# Fitting a minibinder to a deaminase-like protein

The surface this binder covers is a largely hydrophobic stretch of helices and loops near the target's C-terminus, bordered by a more polar strand and loop from near its N-terminus. The target is a cytidine/deoxycytidylate deaminase-like protein from *Gallaecimonas pentaromativorans*, and the binder is a 78-residue miniprotein. All structures and binding effects here are computed, not measured.

Target sequence: MPVIVRHLTPNNALQPGYATAQVLAQETVLHFAAVRGTNVGIGPASCCAALAVQPTHQFPALPGQGFGVAFGNSQVAAGGLDQGPVGNHAERCALTAAGNNHLALTNPAVMFVELAPCNGCLNWLEGNGGGVANPYDFGPHGDTLNVWYAFDYPDVNQALQAFHLLPIDQQQAAVALW

Starting binder: DERTRELVFTVRAKNAAERRAALRKILIKVMAELKKELDDGRMSEENFNRNMRDLIRELQAAARSTRRKVVIRVRIRF

Structure prediction before any mutation:
């Protein structure tokens, strides 16, 4: 199975990569805090993604974990989640960053993304679509990517932005309820 | 502004996972409502921050309950 998308919620706790996705979700809180402070283009509407990777010197294992993390963020330039060119989506940026650094993924491969992937991103993840290609093979005969998300699109412009306005410790507390 | 509104949610769950999943839905729903009130100018930033903190505190307390029925009351200041 090439790309599998699941809502990060305790109802899915038995599905592959749930525990890893919970760790990745907490890591996106810390990452967003770090990049928002140093990058003017990333604000409350920006989506974050985290991809579990085999550790390297540049992407060291997280404390207590056997994997490192490659991050991606969407741009905020038009105040929306799917604003601008297709290559600006958080999940694509995370995989492109990992590919540019020649990182191996974990087995199973696990990604957390704050917003549910749109159909264009799902096609790109599976190896379809224009522009810079996915450096990893999740096509019909490729590896399986387990994608976990927190927010659905219909409610997300308000809830995601509210979440990102919280202090870091409150964002961590909210993620702990997932 | 001294205007307030109380939101009341009842959660019935057989176990901790069902309870957390229900609390997660409440969290997302109320966060979206608070952000809309902030954006529409009906809620100050100070009250938005207070309401968000109080919401998370109430949901964390509810998550620690062992009862099958939990009532969550969240007072919203405008």
């Amino acid at each position: 199975m090439p790309v599998i998308v699941r809502h990060l919620t305790p109802n899915n706790a038995l599905q592959p990569g749930y525990a890893t996705a919970q760790v990745l979700a907490q890591e996106t809180v810390l990452h967003f805090a770090a990049v928002r402070g140093t990058n003017v283009g990333i604000g409350p509407a920006s989506c974050c993604a985290a991809l579990a990777v085999q550790p390297t010197h540049q992407f060291p294992a997280l404390p207590g974990q056997g994997f490192g993390v490659a991050f991606g963020n969407s741009q905020v330039a038009a105040g929306g989640l799917d604003q601008g060119p297709v290559g600006n989506h958080a999940e694509r940026c995370a995989l492109t960053a990992a590919g540019n650094n020649h990182l191996a993924l974990t087995n199973p491969a696990v990604m957390f993304v704050e917003l549910a992937p749109c159909n264009g991103c799902l096609n790109w993840l599976e190896g379809n679509g224009g522009g810079v290609a996915n450096p990893y093979d999740f096509g019909p005969h490729g590896d399986t990517l387990n994608v976990w998300y927190a927010f659905d699109y219909p409610d997300v412009n308000q809830a995601l932005q509210a979440f990102h306005l919280l202090p870091i410790d409150q964002q961590q507390a909210a993620v702990a309820l997932w | 502004d001294e205007r307030t509104r109380e939101l009341v949610f009842t959660v019935r769950a057989k176990n901790a996972a069902e309870r957390r999943a229900a609390l997660r839905k409440i969290l997302i729903k109320v966060m979206a409502e608070l952000k809309k009130e902030l954006d529409d100018g009906r809620m100050s930033e100070e009250n938005f921050n207070r309401n968000m903190r109080d919401l998370i505190r109430e949901l964390q307390a509810a998550a620690r309950s062992t009862r099958r029925k939990v009532v969550i009351r969240v007072r919203i200041r405008f």

On the binder's first helix, Arg20 and Arg24 reach the region around target His7, Pro10 and Trp178. Binder Leu27, Ile28 and Met31 cover target Ala174, Phe151 and Phe163, while binder Lys35 lies along a target helix. The binder's second helix adds Phe48, Met52, Ile56 and Leu59, facing a leucine-rich patch.

Each binder mutant is made from, and compared with, the reference: the best design so far.

## Along the target's helices and tail

With Lys35Leu, on the first helix, the predicted interaction is severely undermined. Lysine lies against target Gln158, Gln161, Ala162 and Leu165 and hydrogen-bonds to Gln161. Leucine gives up that bond and the Leu165 contact, and binder Ala32, Phe48 and Met52 also lose packing, so the cost may be spread across the patch.

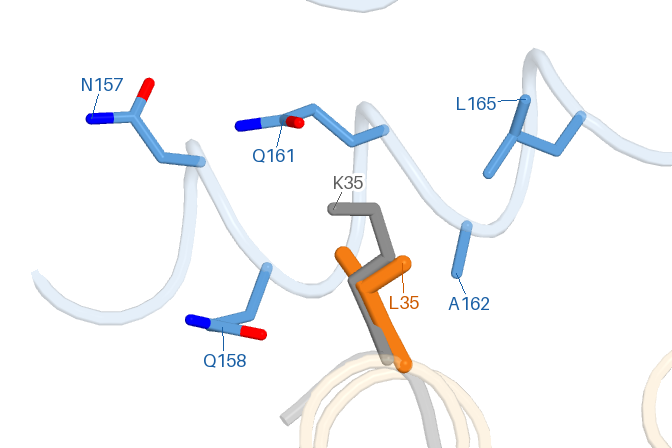
Lys35Leu beside target Gln158, Gln161, Ala162 and Leu165, with the old side chain gray, the new one orange and target residues blue. Dashes in these pictures mark polar contacts in a single prediction; some don't hold up in repeat predictions, and the text doesn't count them.

The Leu59Asp mutant, altered on the second helix, is expected to be far less able to bind. Leucine rests on target Leu177, whereas aspartate leaves the binder without a reliable placement. A charge is probably costly beside this greasy side chain.

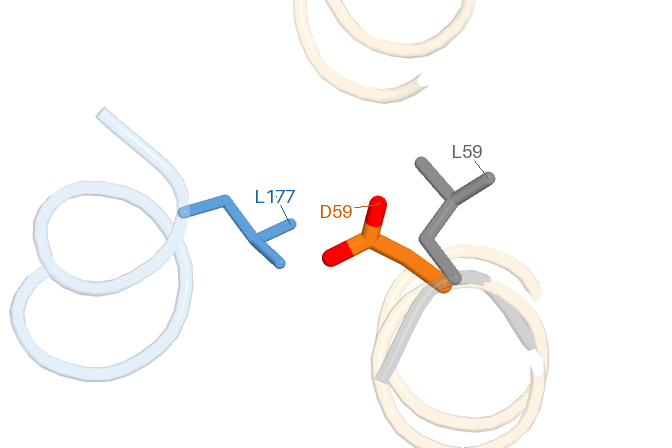
Leu59Asp, laid onto the earlier design's pose, beside target Leu177.

The model says Arg20Lys strengthens the interface, and this mutant becomes the reference. Both side chains touch target Pro10, but lysine hydrogen-bonds to the target backbone at Ala176 instead of Trp178. It also meets target Leu177, which binder Leu59 releases. The slimmer tip may fit this corner better in the current design.

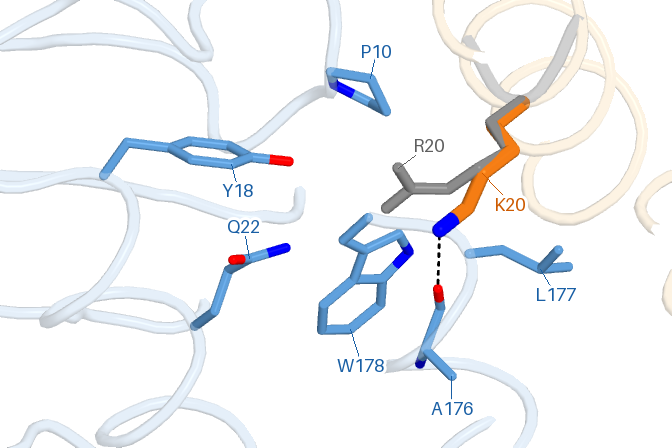
Arg20Lys among target Pro10, Ala176, Leu177 and Trp178.

Lys35Phe badly undermines the modelled interaction. The ring reaches the same target residues as lysine but cannot hydrogen-bond to Gln161. Although binder Leu59 regains target Leu177, binder Phe48 and Met52 lose target Leu165 and Ala162, respectively. Leucine causes those losses too, hinting that disturbed neighbors are part of the problem.

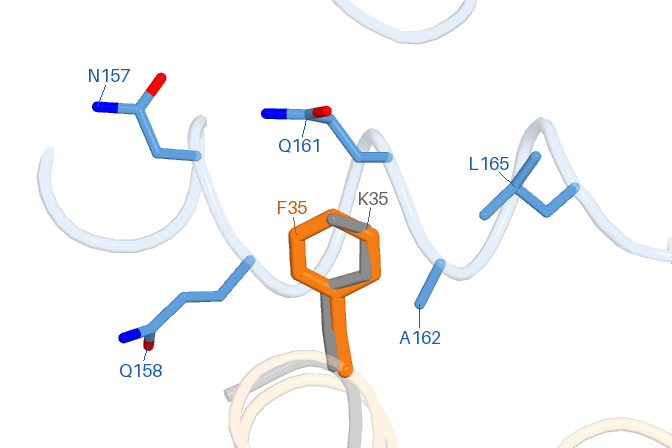
Lys35Phe beside target Gln158, Gln161, Ala162 and Leu165.

Lys35Arg is predicted to leave the binder much less able to bind. Lysine's contacts along the target helix give way to an uncertain pose. Positive charge alone is apparently not enough, and arginine's broad tip may fit poorly.

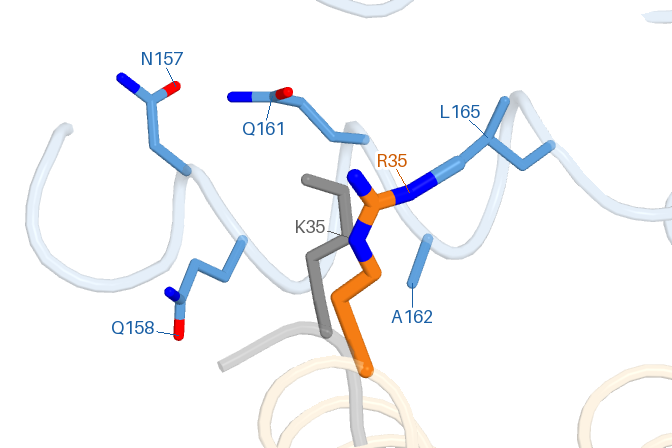
Lys35Arg with target Gln158, Gln161, Ala162 and Leu165.

According to the model, Lys35Glu greatly weakens the interface. No dependable complex emerges, so the cause is unclear, but the shorter glutamate could bring its charge close to target Ala162 and Leu165, where lysine can offer a hydrocarbon stem.

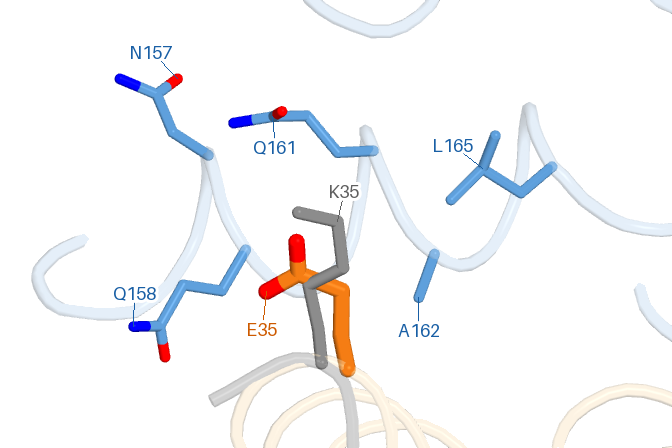
Lys35Glu near target Gln158, Gln161, Ala162 and Leu165.

With Leu27Tyr, on the first helix, the computed interaction deteriorates sharply. Leucine sits against target Ala174, while the tyrosine mutant cannot be placed with confidence. A large ring with a polar tip may be too much for this hydrophobic spot.

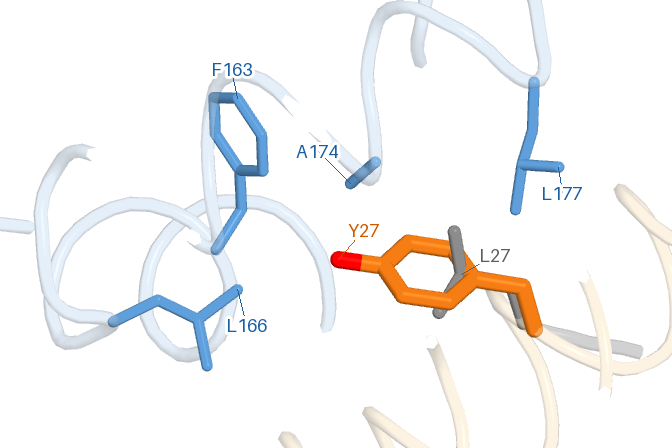
Leu27Tyr among target Phe163, Leu166, Ala174 and Leu177.

## The margins of the first helix

The Ala21Gly mutant is expected to bind less well. Alanine only grazes target Thr9, Pro10 and Asn11, and glycine still brushes Thr9 and Pro10. However, binder Lys20 loses its hold on target Ala176 and Leu177. Glycine's flexibility may loosen the helix that positions it.

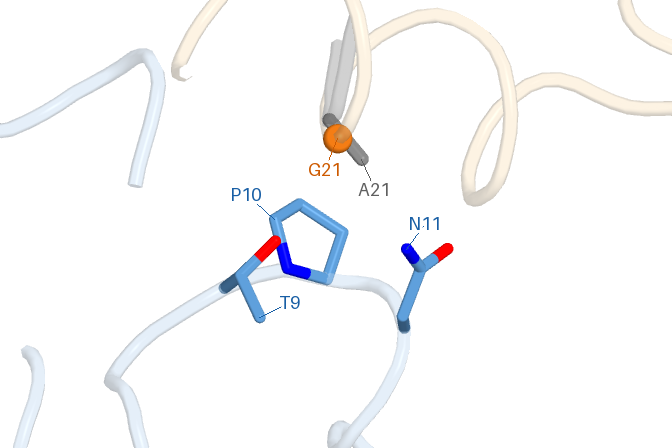
Ala21Gly beside target Thr9, Pro10 and Asn11.

The model says Lys36Met leaves the interface about as strong as before, so the reference stays. Methionine settles against target Gln158, which lysine hardly reaches. Extra packing on a polar residue at the margin seems to be worth little.

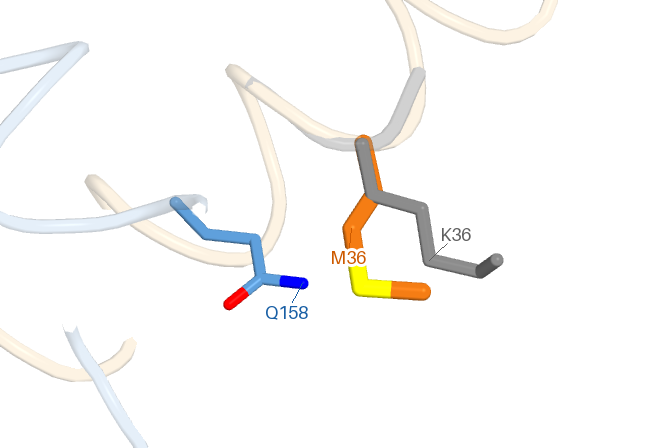
Lys36Met next to target Gln158.

## The second helix and the target's leucines

Asn49Gln reinforces the predicted interaction and joins Lys20 in the reference. Asparagine has no stable contact with the target, whereas glutamine, one methylene longer, hydrogen-bonds to the backbone of target Leu165. Binder Ile56 and Leu59 also pick up target Ala173 and Leu177, respectively, so the benefit may lie in seating the whole helix better.

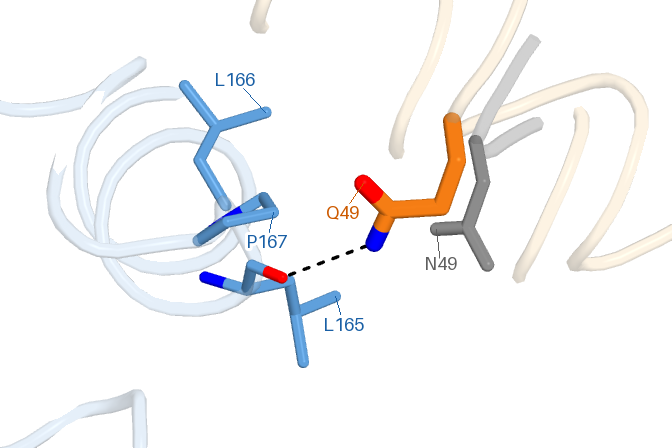
Asn49Gln beside target Leu165, Leu166 and Pro167.

Phe48Asn is predicted to leave the binder far less able to bind. Phenylalanine covers target Ala162 and Leu165, and with asparagine no convincing pose is found. A small polar amide probably cannot replace that hydrophobic cover.

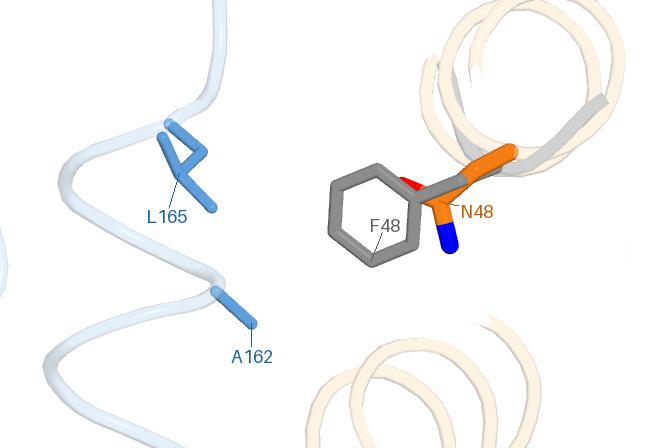
Phe48Asn facing target Ala162 and Leu165.

In the model, Leu59Ala leaves interface strength about the same, and it is not kept. Alanine only skims target Leu177, but binder Gln60 now packs there. Binder Lys20 loses target Ala176 and Leu177, and binder Arg24 loses target Thr9, at no clear net cost. Aspartate's earlier penalty therefore more likely reflects charge than lost bulk.

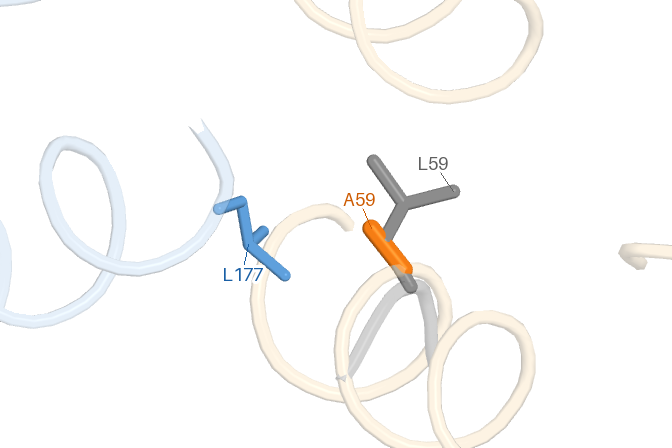
Leu59Ala next to target Leu177.

With Gln49Val, the computed interaction is essentially undisturbed, and the reference keeps glutamine. Valine trades the backbone bond at target Leu165 for packing on target Pro167, while binder Met31, Phe48 and Met52 reshuffle their contacts. Either polar or nonpolar contact with this part of the target appears to serve.

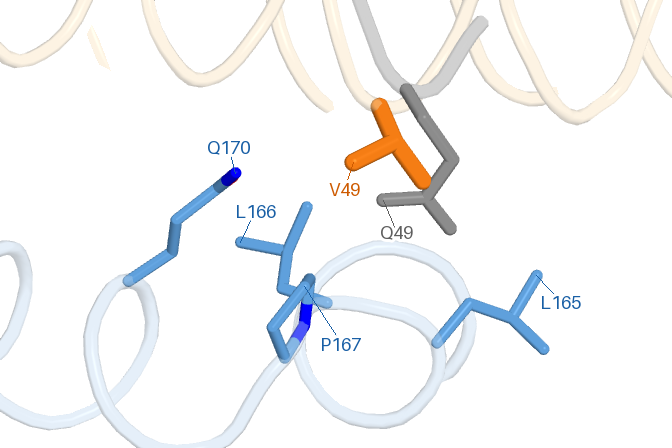
Gln49Val among target Leu165, Leu166, Pro167 and Gln170.

## The first helix, from target strand to target helix

The Arg24Leu mutant is expected to bind about as well as the reference and is not adopted. Arginine hydrogen-bonds to target His7 and the backbones of Leu8 and Ala150, while leucine keeps only the packing on target Thr9 and Trp178. Binder Lys20 and Leu27 lose contacts as binder Met31 and Gln60 gain them. Arginine's bonds may barely repay the cost of confining a long, charged side chain.

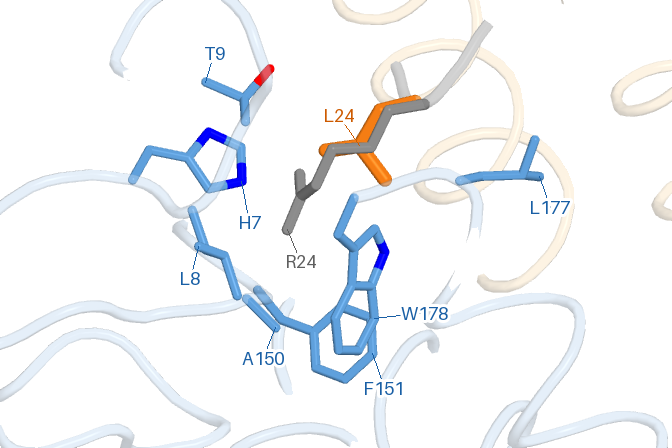
Arg24Leu among target His7, Leu8, Thr9, Ala150 and Trp178.

The model says Arg24Gln greatly strengthens the interface, making this the new reference. Glutamine lets go of target Ala150 but keeps the bonds to target His7 and the Leu8 backbone, adds a bond to Thr9, and still rests on Thr9 and Trp178. Binder Ala21 and Met31 gain packing, while binder Met52 and Ile56 lose some. A compact, neutral amide plausibly satisfies this polar site without the cost of burying a charge.

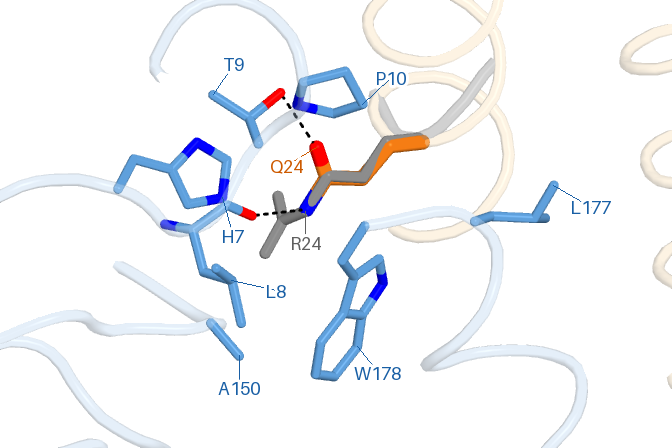
Arg24Gln among target His7, Leu8, Thr9, Ala150 and Trp178.

The reversal Lys20Arg leaves the predicted interaction much as it is, so lysine stays. Arginine keeps target Pro10, drops Leu177 and moves its backbone bond from Ala176 back to Trp178. These contacts do not explain why lysine's earlier advantage has faded.

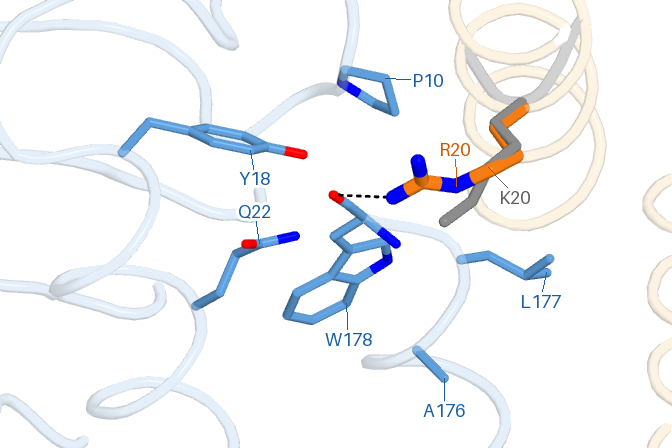
Lys20Arg among target Pro10, Ala176, Leu177 and Trp178.

Lys35Phe, made in the current reference, is expected to leave the binder about as able to bind, and it is not carried forward. Again the ring keeps lysine's packing partners and forfeits the bond to target Gln161, but this time no neighboring contacts are lost. The design now carries Gln24 and Gln49, and either or both may let it absorb a previously costly change.

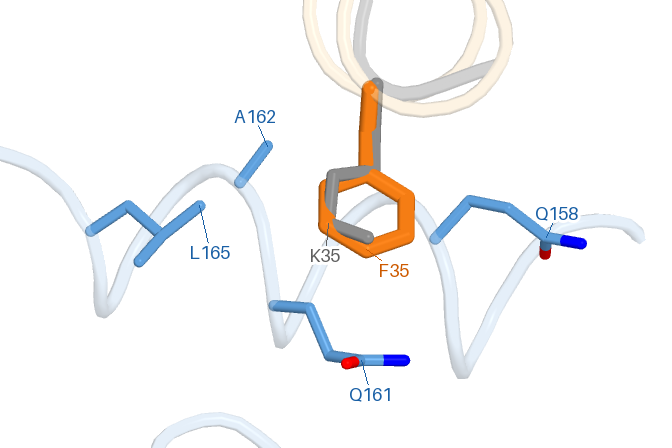
Lys35Phe against target Gln158, Gln161, Ala162 and Leu165.

## The interface as a whole

The best design combines Arg20Lys, Arg24Gln and Asn49Gln. Its interface is modelled with confidence, and it is predicted to bind far better than the starting binder.

Final binder: DERTRELVFTVRAKNAAERKAALQKILIKVMAELKKELDDGRMSEENFQRNMRDLIRELQAAARSTRRKVVIRVRIRF

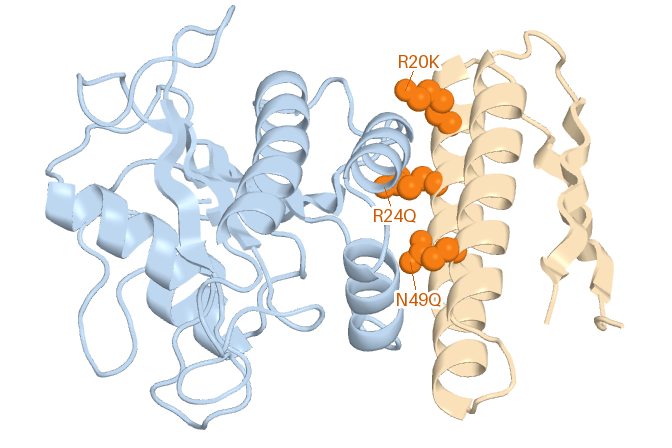
The final complex, with the target pale blue, the binder pale orange and the side chains changed by Arg20Lys, Arg24Gln and Asn49Gln as orange spheres.

The predictions favor a hydrophobic center flanked by well-placed polar groups. The clearest gain comes from glutamine at binder position 24, hydrogen-bonding to target His7, Leu8 and Thr9. In the center, they favor keeping binder Leu27 and Phe48, alongside the untested Ile28 and Met31. Binder position 49 benefits from engaging the target around Leu165 and Pro167, which either glutamine or valine can do.

Lysine is the safest choice at binder positions 20 and 35, although the strongest design also accepts arginine at 20 or phenylalanine at 35, so a preference seen in one design is worth rechecking in the next. The predictions argue against leucine, arginine or glutamate at 35, glycine at 21, tyrosine at 27, and a small polar residue at 48. Binder position 59 can shrink to alanine, but it is best kept free of negative charge where it faces target Leu177.